Tuning a minibinder against heat shock protein Hsp15

The target, Hsp15 from Alphaproteobacteria: MPPPEPSGGEDAAWQRLDKFLFHARFVKTRGVAARLVAAGGVRINRQITEKPHARLRPGDVLTLALPQGVQVVRVVALGARRGPAAEARRLYEVVAED

The starting minibinder, 75 residues long: QFKRMSRRSVRIFLDMLIEYVKRAIKRAKKGKMSKRKKRRVLRNARERLKRLKKQGLFPDKVRKAERLIKELESL

Backbone model:
């Protein structure tokens, strides 16, 4: 059983990968996030992670194999919720884009 | 309309597919992969490779992915 996730918000030490992908609006649902991760569609720091509950921290770099192309982003902050697009955009910075 | 992937995206997708299959081979060799999980990985890898082959890029990487998929199937 994975350890409990810390309390959400700006003070969290880490966040589940699938939750971050949903909060940052890279995918429309947590279910889509989990399937993308399980199918090897996400790297954390250049390594494929197949676990949707993998721990994600500010500073980590994600490579996302999305239907529209590859996105590479650096995690800036861990969001407490799936907010509007402007709020989601503040959670990451684009490193390279396809 | 049909959307063409950039050359860079195709390269990264192929590299990620190759890595995904290599990880599965490692698990299968350690006896840590059920028949059901192996079937799912093979199905996913074949579907992804089919889409990537249509892009017409990086034939050496495509051949490498094909060889690795064959190796996984044999385990």
């Amino acid at each position: 059983m994975p350890p409990p996730e810390p309390s959400g918000g700006e003070d969290a030490a880490w966040q589940r990968l699938d939750k971050f992908l949903f909060h940052a609006r890279f995918v429309k649902t947590r279910g889509v996030a989990a399937r993308l991760v399980a199918a090897g569609g996400v790297r954390i720091n250049r390594q494929i992670t197949e676990k949707p509950h993998a721990r994600l921290r500010p500073g980590d770099v994600l490579t996302l194999a999305l239907p529209q192309g590859v996105q590479v982003v650096r995690v800036v902050a861990l969001g407490a919720r799936r907010g509007p697009a402007a709020e989601a955009r503040r959670l990451y910075e684009v490193v390279a884009e396809d | 309309q049909f959307k063409r992937m950039s050359r860079r995206s195709v390269r990264i997708f192929l590299d990620m597919l190759i890595e995904y299959v290599k990880r599965a081979i490692k698990r299968a060799k350690k006896g840590k992969m059920s028949k059901r999980k192996k079937r799912r990985v093979l199905r996913n890898a074949r579907e992804r490779l089919k889409r990537l082959k249509k892009q017409g890029l990086f034939p050496d990487k495509v051949r490498k992915a094909e060889r690795l998929i064959k190796e996984l199937e044999s385990l």

The site combines a largely nonpolar patch, around target A65, G69 and V70, with a region where target I48 lies near the charged R43 and E50. The binder's first helix spans both, placing I12, F13 and M16 on the patch and E19, Y20, R23 and R27 toward the charges. Its second helix reaches target A39 through R48.

All structures and binding effects here are computed estimates, still to be confirmed by experiment. Each variant makes swaps in the template, meaning the best binder so far.

Q: What does R8L+R48I do, with a swap in each helix?

A: It is predicted to destabilize the complex greatly. Binder R8 only grazes the target, while R48 hydrogen-bonds to the backbone of target A39. Isoleucine's side chain cannot make that bond, a possible reason why no reliable binding arrangement emerges.

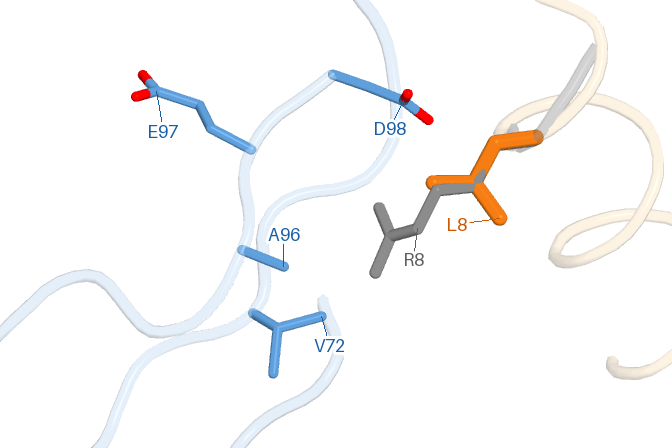
R8L overlaid on the template's pose near target V72, A96, E97 and D98, with the old side chain gray, the new one orange and target residues blue. Each close-up shows one of several predicted models, with close polar atoms joined by dashes; the text counts only contacts that most of the models share.

Q: How does S6F+Y20F fare, in the opening loop and first helix?

A: The predicted loss is large. Binder S6 hydrogen-bonds to target D98, and Y20 rests against target A39, G40 and E50. Each swap removes a hydroxyl, but the variant's placement is too uncertain to tell which matters.

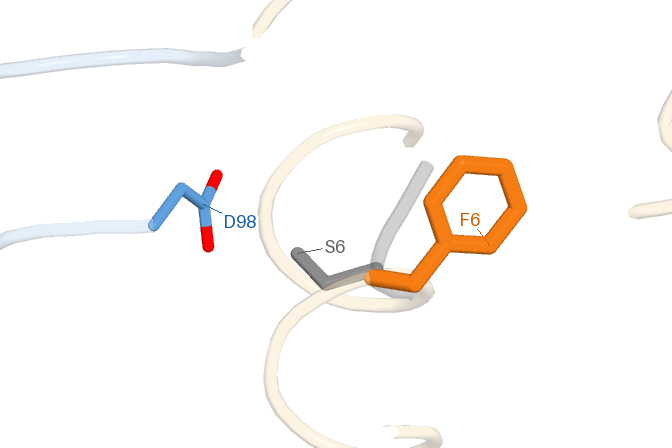
S6F overlaid on the template's pose beside target D98.

Q: What about R8I+R27E, both in the first helix?

A: This brings a large predicted loss, with no dependable docking. Binder R27 forms a salt bridge with target E50, so glutamate plausibly turns attraction into repulsion, though R8I may contribute.

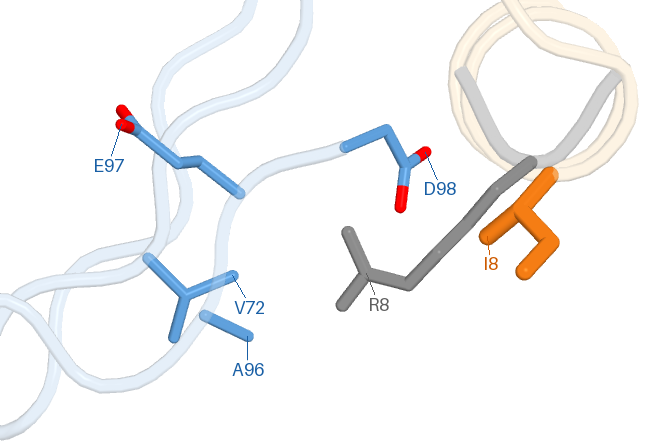
R8I with target V72, A96, E97 and D98.

Q: What happens with R27K+R48L?

A: The pair is predicted to destabilize the complex severely, leaving its geometry unresolved. Lysine keeps the charge facing target E50 but has less reach, while leucine has no side-chain donor for the backbone of target A39. Either could be responsible.

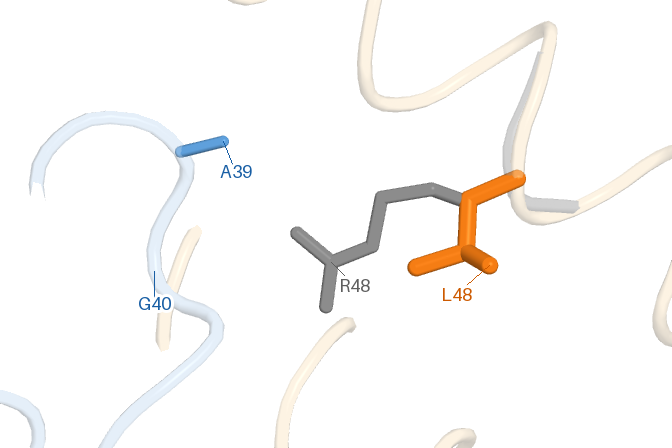
R48L overlaid on the template's pose near target A39 and G40.

Q: How do the smaller side chains of R8N+R48G perform?

A: They give a large predicted loss and no trustworthy placement. Asparagine shortens a side chain at the interface's edge. Glycine removes the one reaching target A39 and may also loosen the second helix.

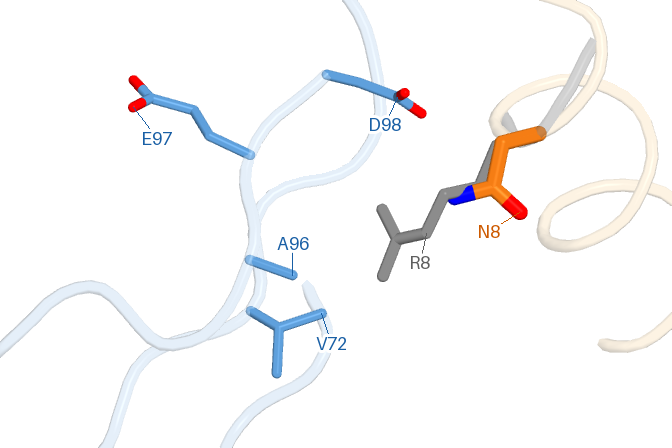
R8N overlaid on the template's pose near target V72, A96, E97 and D98.

Q: What if R8Q+E19Q makes two charged positions neutral?

A: A large predicted loss follows, without a clear binding mode. Binder E19 pairs with target R43, touches target I48 and hydrogen-bonds to its backbone. Glutamine cannot keep the salt bridge, although that alone need not explain the result.

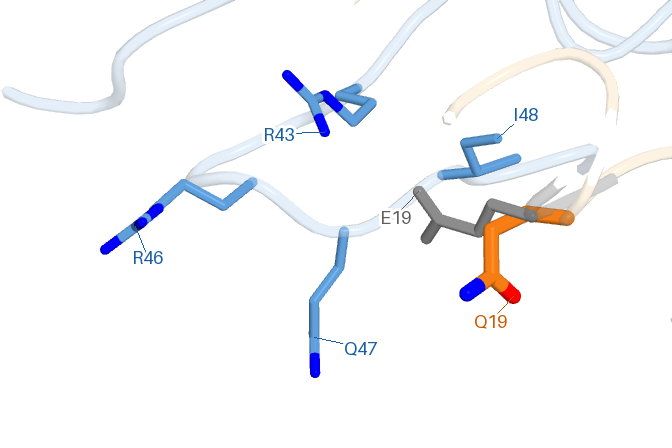
E19Q with target R43, R46, Q47 and I48.

Q: Where does E19R+R48Q lead?

A: It is predicted to destabilize the complex strongly, and the binder's position is uncertain. Arginine would put a positive charge near target R43, while glutamine may fall short of target A39.

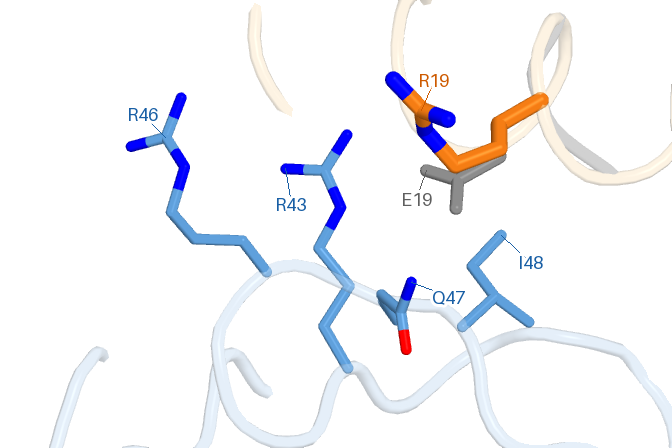
E19R overlaid on the template's pose near target R43, R46, Q47 and I48.

Q: What is the effect of F13Y+E19V in the first helix?

A: Predicted stability is about unchanged, so the starting design remains the template. Tyrosine stays against target A65 and V70 but leaves G69. Valine touches target I48 without glutamate's salt bridge or backbone bond, and binder M16 replaces R23 in packing against that residue. The bridge to target R43 thus appears dispensable, at least in this combination.

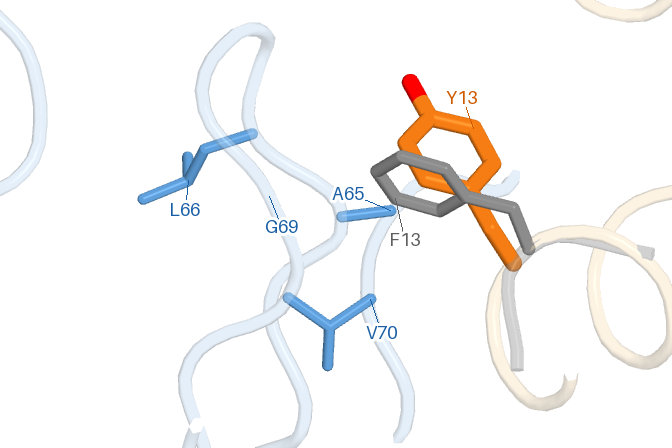
F13Y with target A65, L66, G69 and V70.

Q: How does S9D+E47K compare, with one swap per helix?

A: It is predicted to stabilize the complex and becomes the template. Aspartate keeps serine's hydrogen bond to the backbone of target V70 and adds packing there, but gives up the bond to target D98. Binder M16 picks up target I48. Binder position 47 has no lasting target contact before or after, so contacts cannot explain any part it plays.

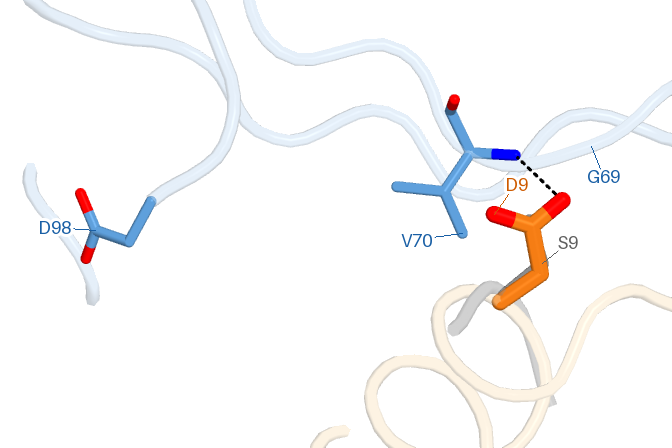
S9D with target G69, V70 and D98.

Q: What does E19K+R48L do to this template?

A: The result is a large predicted loss, with no credible docking. Lysine may repel target R43, and leucine's side chain cannot hydrogen-bond to target A39.

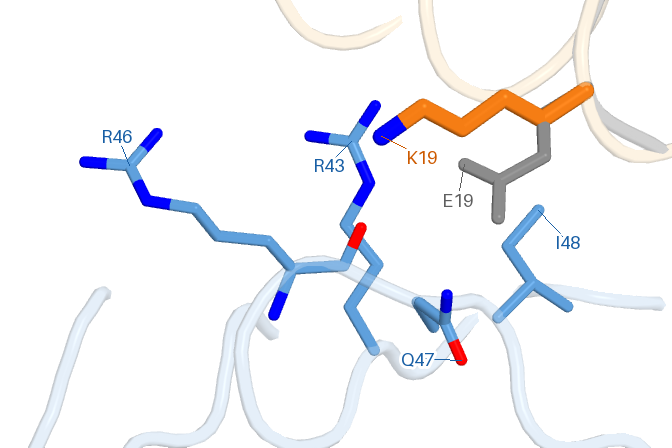
E19K overlaid on the template's pose near target R43, R46, Q47 and I48.

Q: And the aromatic pair R8Y+E19F?

A: It is predicted to destabilize the complex sharply. In this template binder R8 forms a salt bridge with target E97, as E19 does with target R43. Neutral rings forfeit those pairings and may be too bulky, though there is no reliable structure to check.

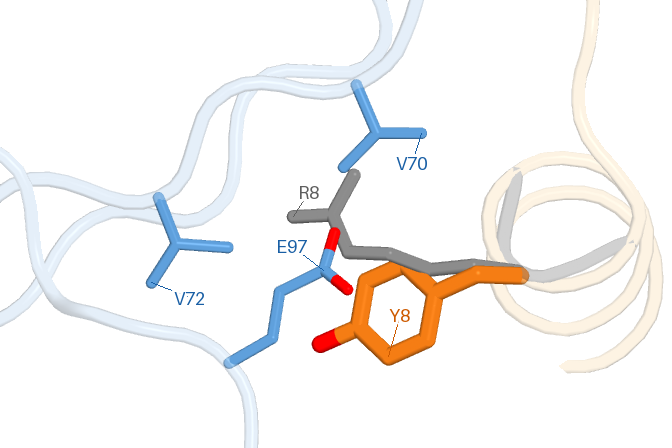
R8Y overlaid on the template's pose near target V70, V72 and E97.

Q: What comes of D9S+R48K, which restores the original serine?

A: A predicted gain makes this the template, with E47K retained. Serine keeps the backbone bond and packing at target V70, and lysine preserves the bond to target A39. Binder N44 now also meets target A39. Perhaps the shorter lysine lets the second helix settle closer, but neither swap is tested alone.

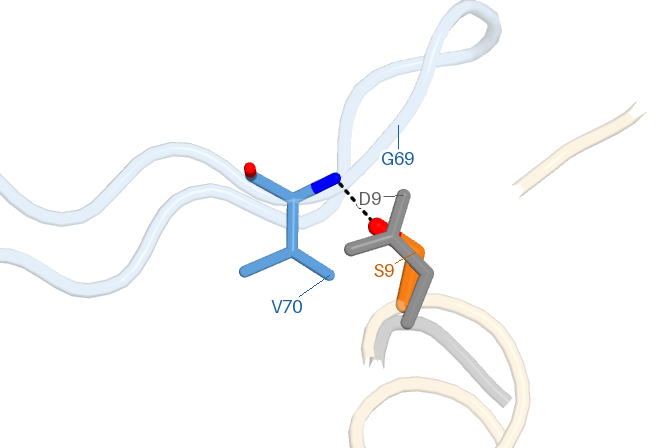
D9S with target G69 and V70.

Q: How does E19D+K48L turn out?

A: It shows a large predicted loss and no well-defined placement. Aspartate keeps the charge but may not reach target R43 and I48 as glutamate does. Leucine removes the amino group available to bond with target A39.

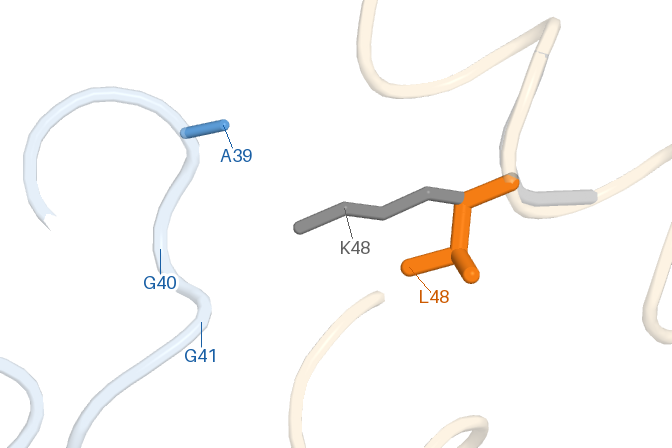
K48L overlaid on the template's pose near target A39, G40 and G41.

Q: What about S9I+R27Y, toward opposite ends of the first helix?

A: These swaps are predicted to destabilize the complex greatly, and the docking becomes unreliable. Binder S9 bonds to the backbone of target V70, and R27 pairs with target E50. Losing the small hydroxyl side chain, the positive charge or both could account for it.

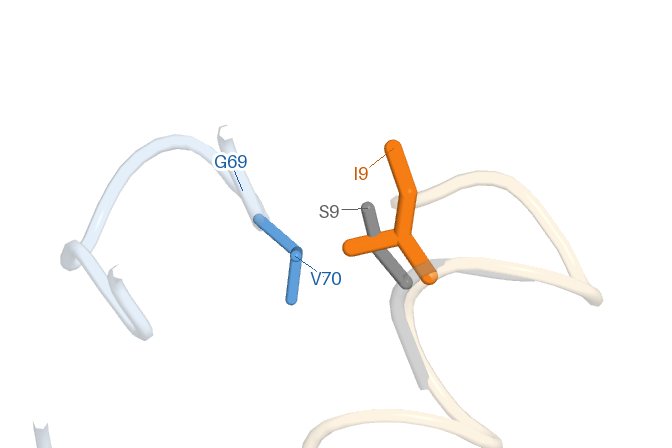
S9I overlaid on the template's pose near target G69 and V70.

Q: What follows from M5L+F13M, in the opening loop and first helix?

A: The pair is predicted to stabilize the complex and is carried forward. Leucine only brushes target G69, where M5 made firmer contact. M13 keeps target A65, G69 and V70 but lets go of L66. Elsewhere, binder Y20 gains a hydrogen bond to the backbone of target A38, binder K48 nestles against target A39, and binder R8 loses its bridge to target E97. Flexible methionine may let the binder sit more snugly, though its role is not isolated.

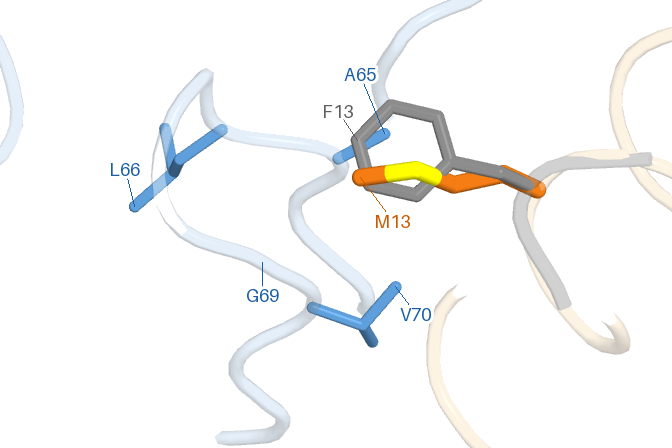
F13M with target A65, L66, G69 and V70.

Q: How does K3H+Y20L fare?

A: It gives a predicted loss. Binder position 3, in the loop, skims the target either way. L20 still touches target G40 and E50 but loses the contact with A39 and the bond to A38. Binder E19 and R23 also lose their bonds to the backbone of target I48, and R23 its packing there, suggesting that tyrosine helps seat this stretch of helix.

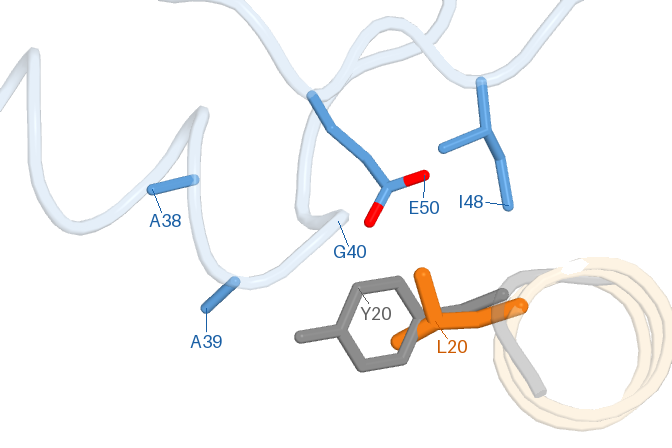
Y20L with target A38, A39, G40, I48 and E50.

Q: What does M13Y+R23K do within the first helix?

A: The predicted loss is large. Tyrosine trades contact with target G69 for a bond to the backbone of target L66. Lysine keeps the backbone bond to target I48 but loses the packing there and the salt bridge to target E50. Binder M16 gains target I48, while binder K48 loses its packing against target A39. Since Y13 is tolerated alongside E19V, R23K is the likelier cause, although the templates differ.

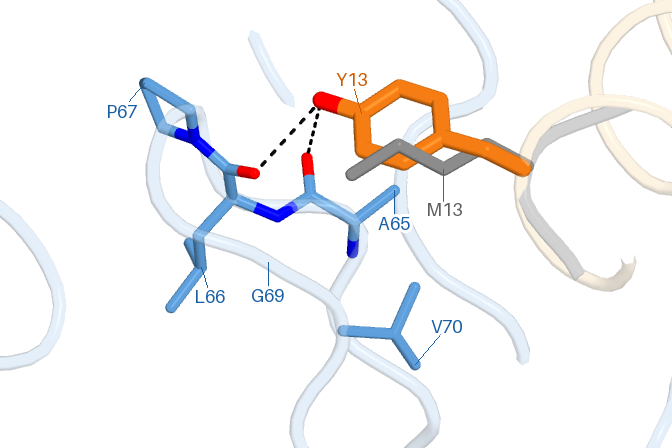
M13Y with target A65, L66, P67, G69 and V70.

The best design overall carries M5L+F13M+E47K+R48K, with a large predicted gain over the start and a confidently modelled interface.

Its sequence: QFKRLSRRSVRIMLDMLIEYVKRAIKRAKKGKMSKRKKRRVLRNARKKLKRLKKQGLFPDKVRKAERLIKELESL

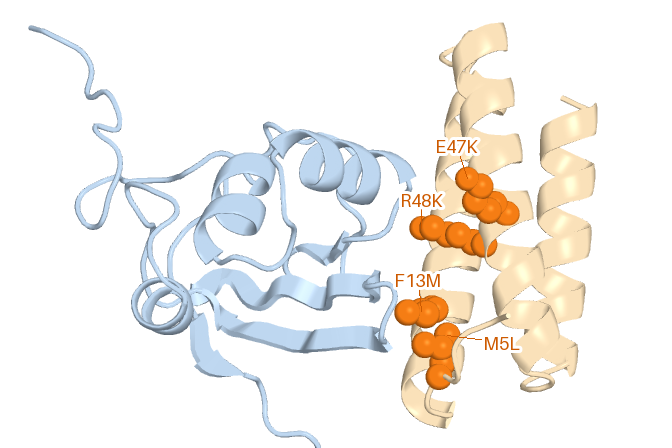
The whole final complex, with the target pale blue, the binder pale orange and side chains that differ from the start as orange spheres.

The predictions favor a first helix that matches each part of the site. Small, polar S9 bonds to the backbone of target V70, while nonpolar I12, M13 and M16 cover the surface from target V70 and A65 to V42. Binder Y20 offers a ring and hydroxyl to target A38 through G40, and arginines at binder positions 23 and 27 pair with target E50. Glutamate at binder position 19 suits target R43 and I48, though valine is tolerated in one pairing. On the second helix, N44 and a long hydrogen-bond donor at position 48, lysine in the best design, engage target A39.

Because swaps come in pairs, the cautions are provisional. The predictions disfavor nonpolar or shorter side chains at binder position 48, positive charge at 19, leucine or phenylalanine at 20, and replacing the arginines that face target E50.